Q: The target is a four-helix bundle protein from the Bacteroidota/Chlorobiota group: MDKYEMQKRLMNLVIAVIRLTKGFPISQESKVIAYQIIKSATSTAANYRAACRAKSARDFIAKMGIVEEEADETELWLELVKAINLAREEEVGPLLKEVSEIIAITVASIKTSRKTLR

The starting design is a 92-residue minibinder: MFLEVIIKLAELFYDDFKKNKDDPDKQKKMVRRYAKYLKKLLEQYSDDFDDYVEELKAILDDDDDDDDADELFKKVMKIFFKVIKKLIKMAQ

Where do they meet?

A: The binder's first two helices cover a helical surface with a hydrophobic patch around target L76, W77 and L80. The target's acidic E68, E69, D72, E73 and E79 border it, and a neighbouring helix contributes Q28, E29, V32 and I33. Every structure and effect on binding here is a computed prediction, presumably a reasonable guess, but not a measurement.

Q: What does Y34M do in the binder?

A: Y34 rests against target L76. The mutant ranks about the same and is set aside. Methionine keeps that contact, while binder R33 gains a salt bridge to target E68 and binder D16 sits near the like-charged target E79.

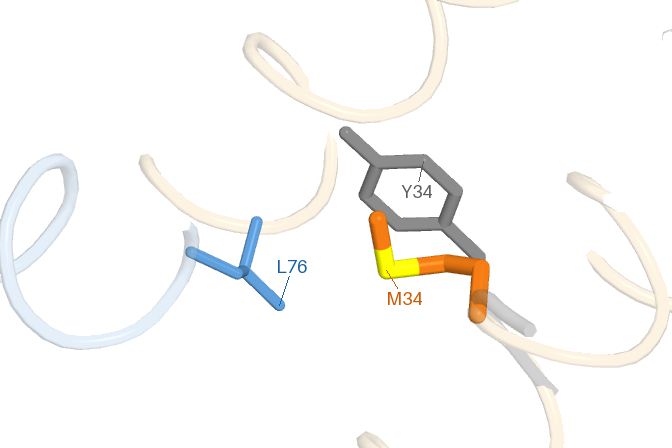
Y34M beside target L76, with the old side chain gray, the new one orange and target residues blue. Throughout, dashed lines are the polar contacts of just the one model drawn; the description keeps to bonds found in a majority of the models.

Q: And Y34I/Y37W?

A: Y34 touches target L76, and Y37 lies across target E73, L76 and W77. Predicted binding is much weaker. Tryptophan keeps those partners and hydrogen-bonds to E73, but isoleucine loses L76. Either that loss or the larger ring could be responsible.

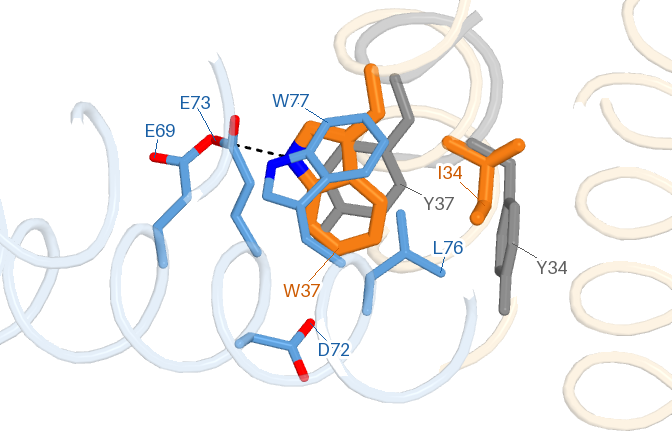
Y34I/Y37W with target E69, D72, E73, L76 and W77.

Q: What about D16K?

A: D16 has no stable partner on the target. Computed binding goes up, making this the current lead. K16 forms a salt bridge with target E79, and binder R33 and Y37 gain links to target E68 and D72, respectively. A positive charge probably suits this acidic border better than a negative one.

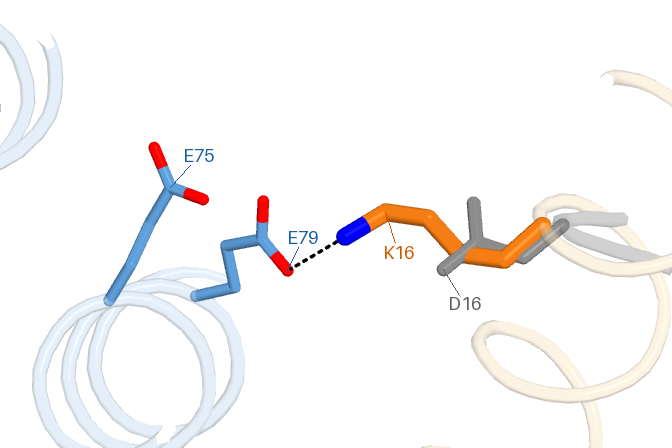
D16K near target E75 and E79.

Q: How does Y37R fare?

A: Y37 covers target E73, L76 and W77 and now hydrogen-bonds to D72. The mutant ranks far lower, and its placement on the target is uncertain. Despite the nearby acids, arginine apparently cannot replace the ring's fit.

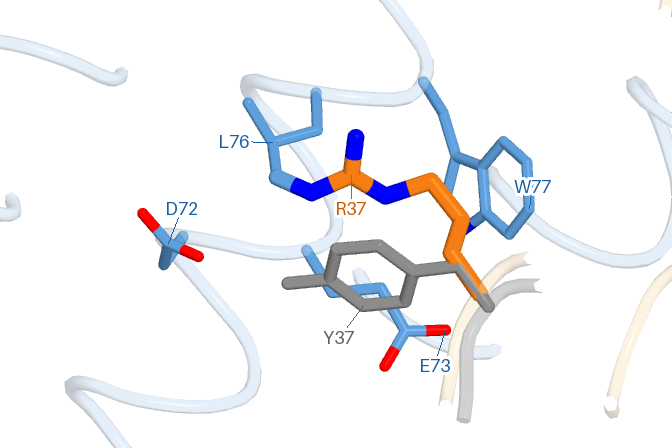
Y37R with target D72, E73, L76 and W77.

Q: What happens with K36I/K40R?

A: K36 pairs with target E69, while K40 pairs with target E73 and touches Q36. Computed binding drops sharply. Isoleucine loses its salt bridge, and binder R33 loses target E68. R40 keeps E73 but approaches the target's positive K39. Lost attraction and added repulsion may both contribute.

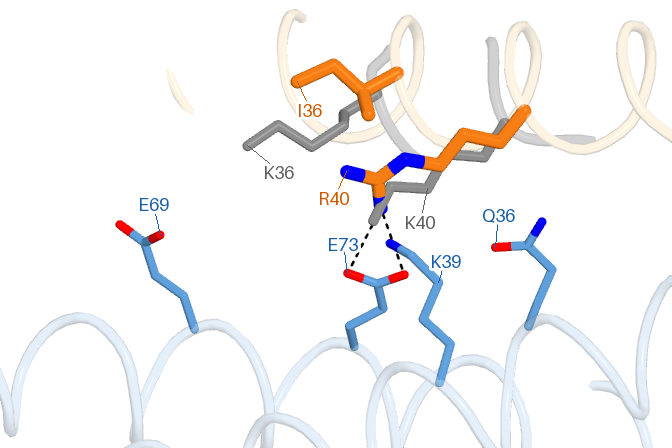
K36I/K40R with target Q36, K39, E69 and E73.

Q: What does Y34M do with K16 present?

A: Y34 still leans on target L76. This time predicted binding is stronger, and the current lead becomes D16K/Y34M. Methionine holds L76, binder Y37 gains a hydrogen bond to the target's E73 backbone, and binder L12 and Y45 reach target E79 and V32, respectively. Perhaps the flexible side chain lets the helices settle, a benefit previously offset by D16 repelling E79.

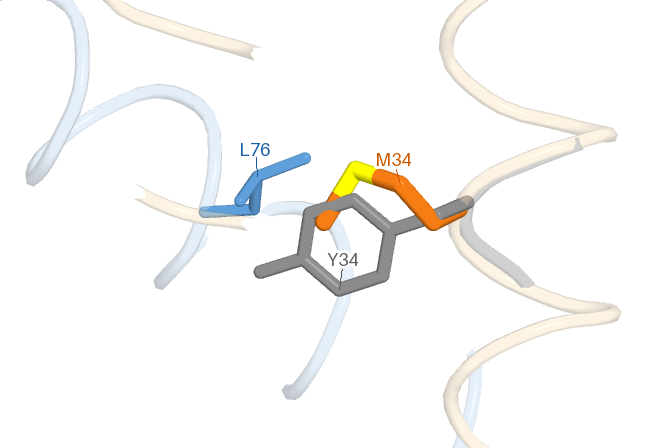
Y34M against target L76.

Q: And M1S?

A: M1 makes a backbone hydrogen bond to target E29. The ranking holds steady, so the current lead stays. Serine makes the same bond, which needs no particular side chain.

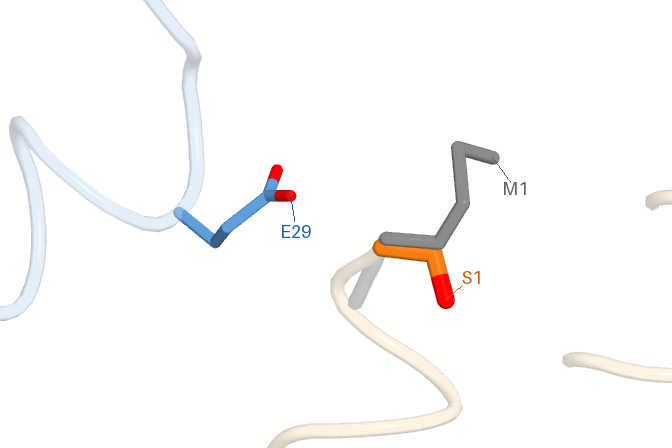
M1S beside target E29.

Q: How about K16F/Q44W?

A: K16 pairs with target E79, and Q44 lies against target V32 and Y35. This mutant ranks much lower. Phenylalanine gives up the salt bridge and only grazes target L76, while tryptophan adds target K31. The links to target E68 and from binder Y37 to D72 also disappear. Losing lysine plausibly hurts, though the changes are not separated.

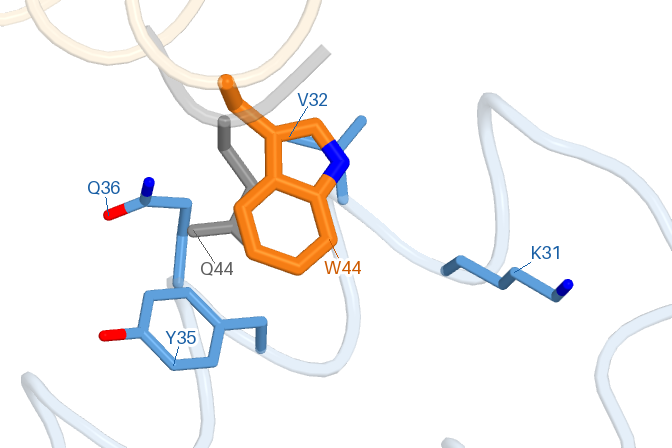
Q44W with target K31, V32, Y35 and Q36.

Q: What comes of L12I/Q44I?

A: L12 touches target E79 and L80, and Q44 touches target V32 and Y35. Computed binding is essentially unchanged, and neither change is kept. Both isoleucines retain those partners, suggesting comparable packing.

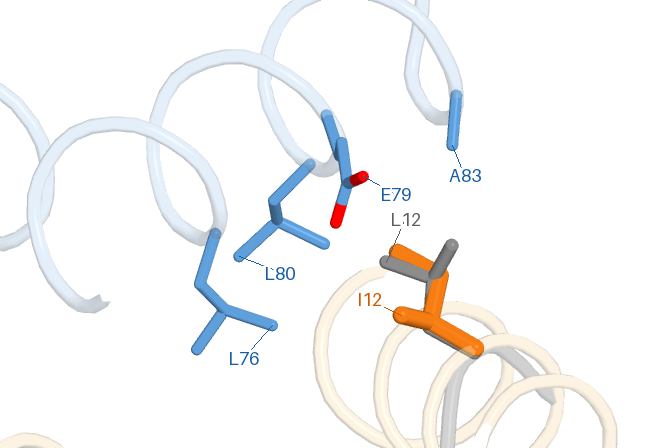
L12I with target L76, E79, L80 and A83.

Q: And the same substitution nearby, L9I?

A: L9 sits against target L76. Predicted binding is weaker. Isoleucine contacts target L80 instead, and binder L12 loses its hold on L80. Branching closer to the backbone may fit this patch poorly.

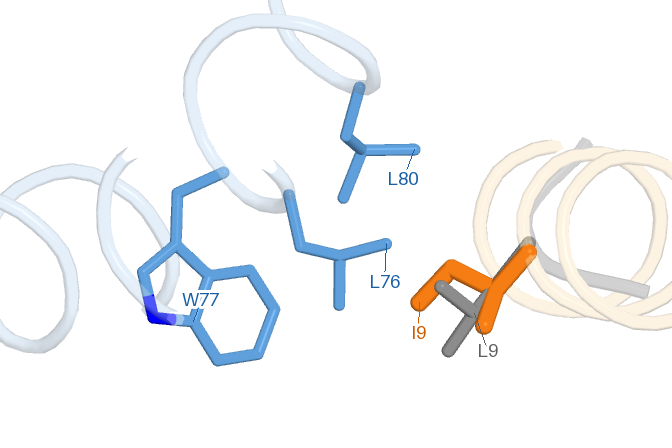
L9I with target L76, W77 and L80.

Q: What about L9Y/Q44G?

A: L9 meets target L76, while Q44 meets target V32 and Y35. The mutant ranks higher, and both changes join the current lead. Tyrosine spans target L76 and L80, and glycine trades side-chain packing for a backbone hydrogen bond to target Q28. Either could outweigh the packing lost elsewhere, such as binder V5 against target I33, so neither earns sole credit.

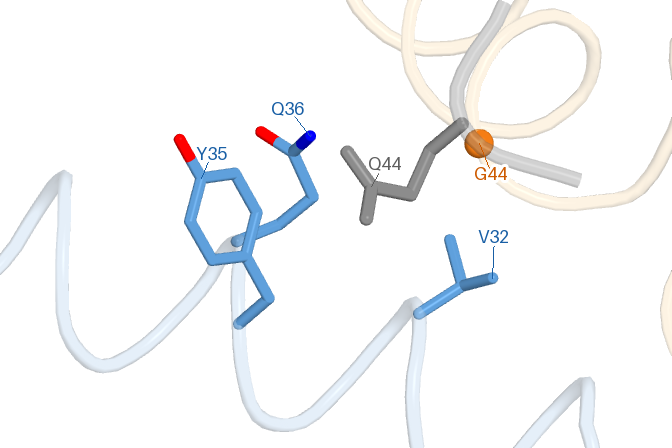
Q44G with target V32, Y35 and Q36.

Q: How does M30Q do?

A: M30 makes no lasting contact with the target. Predicted binding stays level, and the change is dropped. Glutamine merely brushes target D72, probably too lightly to matter.

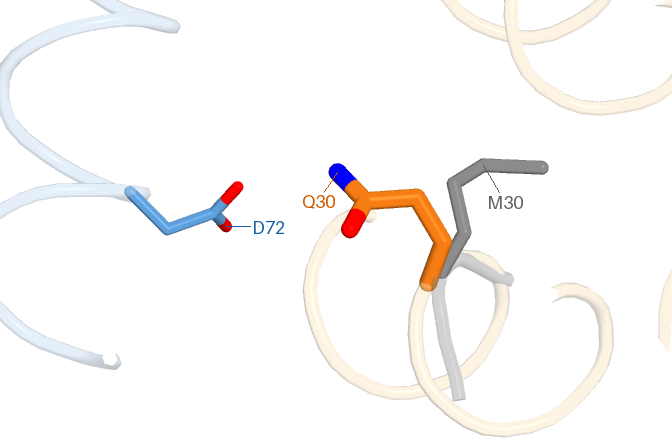
M30Q near target D72.

Q: And M1S/A10G?

A: M1 now rests on target E29, and A10 has no regular target partner. The mutant ranks alongside the current lead without replacing it. Serine makes a backbone hydrogen bond to E29, apparently an even trade, and glycine adds no contact.

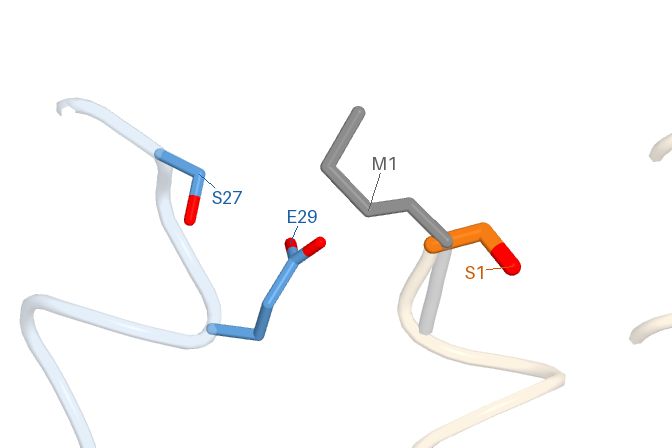
M1S with target S27 and E29.

Q: What does Y9E do?

A: Y9 spans target L76 and L80. Computed binding goes down. Glutamate scarcely reaches L80, and binder Y45 loses its hydrogen bond to target Q28 and its contact with E29. A charged group is probably poor cover for these leucines.

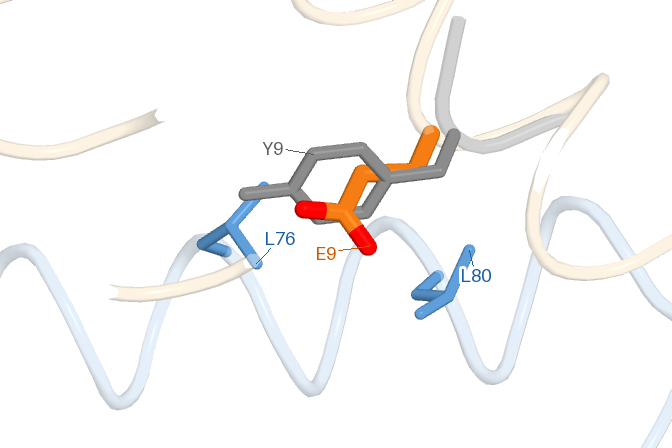
Y9E beside target L76 and L80.

Q: What about K8F?

A: K8 lies along target A83 and I84. The mutant ranks lower. Phenylalanine touches target L80 and A83, but binder Y9 and L12 lose L80, and binder M34 loses target L76. The ring seems to displace its neighbours, so extra hydrophobic bulk need not improve packing.

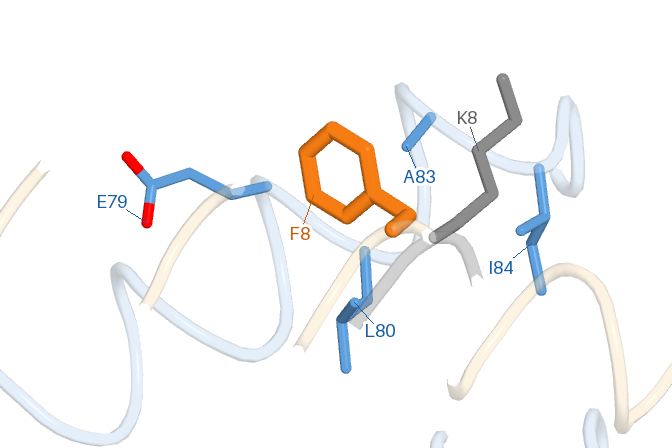
K8F with target E79, L80, A83 and I84.

Q: How does L41Y fare?

A: L41 nestles against target W77. Predicted binding is far weaker. Tyrosine keeps W77 and adds target V32 and I33, so the contacts alone do not explain the drop. The space may not suit a larger side chain with a polar tip.

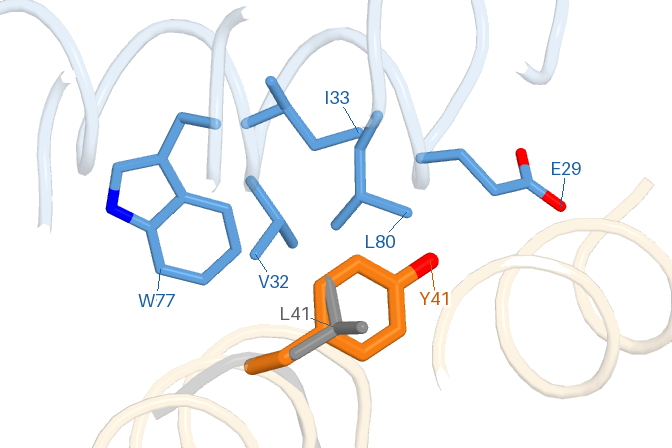
L41Y with target E29, V32, I33, W77 and L80.

Q: And L41E?

A: This replaces the same leucine against target W77. Computed binding falls steeply, and no reliable bound arrangement emerges. Burying a charge in these hydrophobic surroundings is probably costly.

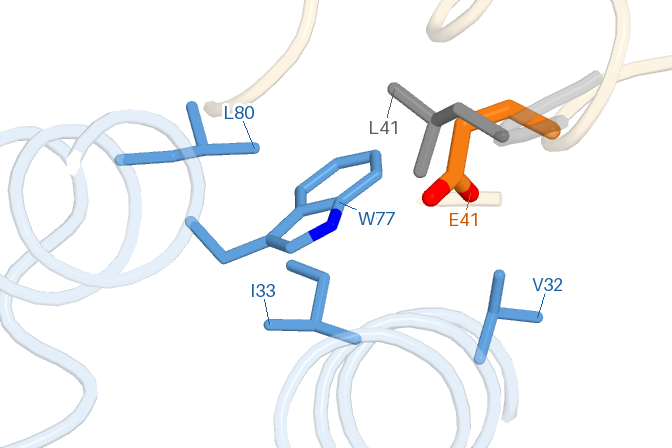
L41E laid onto the earlier design's pose, with target V32, I33, W77 and L80.

Q: What happens with M1S/M30Q together?

A: M1 touches target E29, while M30 lacks a steady partner. The ranking hardly moves, and neither change is kept. Serine's backbone bond to E29 and glutamine's faint touch on target D72 seem to add nothing in combination.

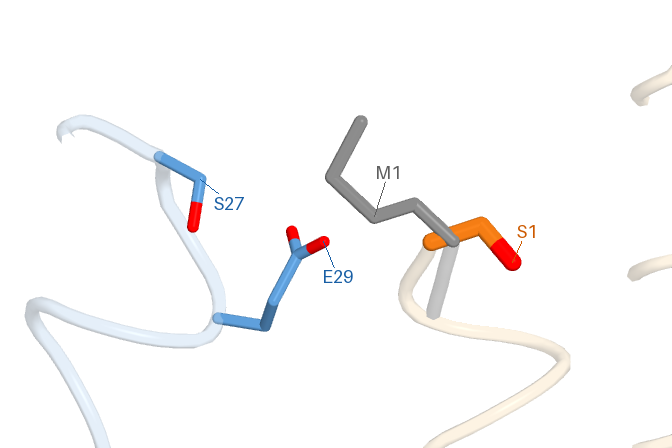
M1S near target S27 and E29.

Q: And M1S alone on the current lead?

A: M1 again starts against target E29. Predicted binding is about the same, so methionine stays. Serine bonds to E29 through the backbone, again suggesting that this side chain matters little.

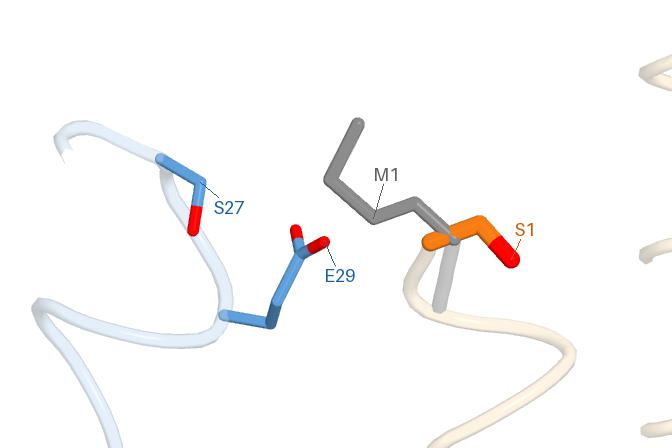
M1S alongside target S27 and E29.

Q: Which design is best overall?

A: L9Y/D16K/Y34M/Q44G ranks far higher than the start and has a confidently predicted interface. Its sequence is: MFLEVIIKYAELFYDKFKKNKDDPDKQKKMVRRMAKYLKKLLEGYSDDFDDYVEELKAILDDDDDDDDADELFKKVMKIFFKVIKKLIKMAQ

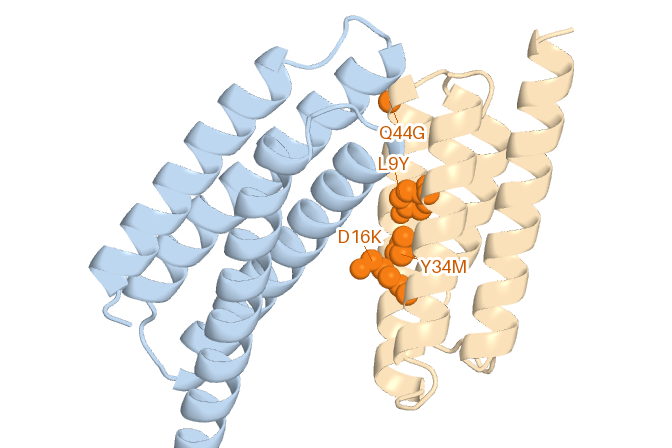
The final complex, with the target pale blue, the binder pale orange and side chains that differ from the start as orange spheres.

Q: What does this target want from a binder?

A: The predictions favor closely fitted hydrophobic side chains over target L76, W77 and L80, supplied by binder V5, Y9, L12, M34, Y37 and L41. Tyrosine at 37 and leucine at 41 look especially hard to replace.

Around that patch, they favor positive charges facing the target's acids: binder K16 with E79, K29 with E68, R33 with E68 and D72, K36 with E69, and K40 with E73. At the edge, binder G44 and Y45 make backbone hydrogen bonds to target Q28, while binder positions 1, 10 and 30 tolerate the changes tried.

They disfavor acids at binder positions 9 and 41, isoleucine at 9, arginine at 37, and aromatic bulk at 8 or 41. Mutants that swap a salt-bridging lysine for a hydrophobic residue also rank far lower, though each carries another change. And as Y34M shows, a neutral change can become favorable once a nearby charge suits the target.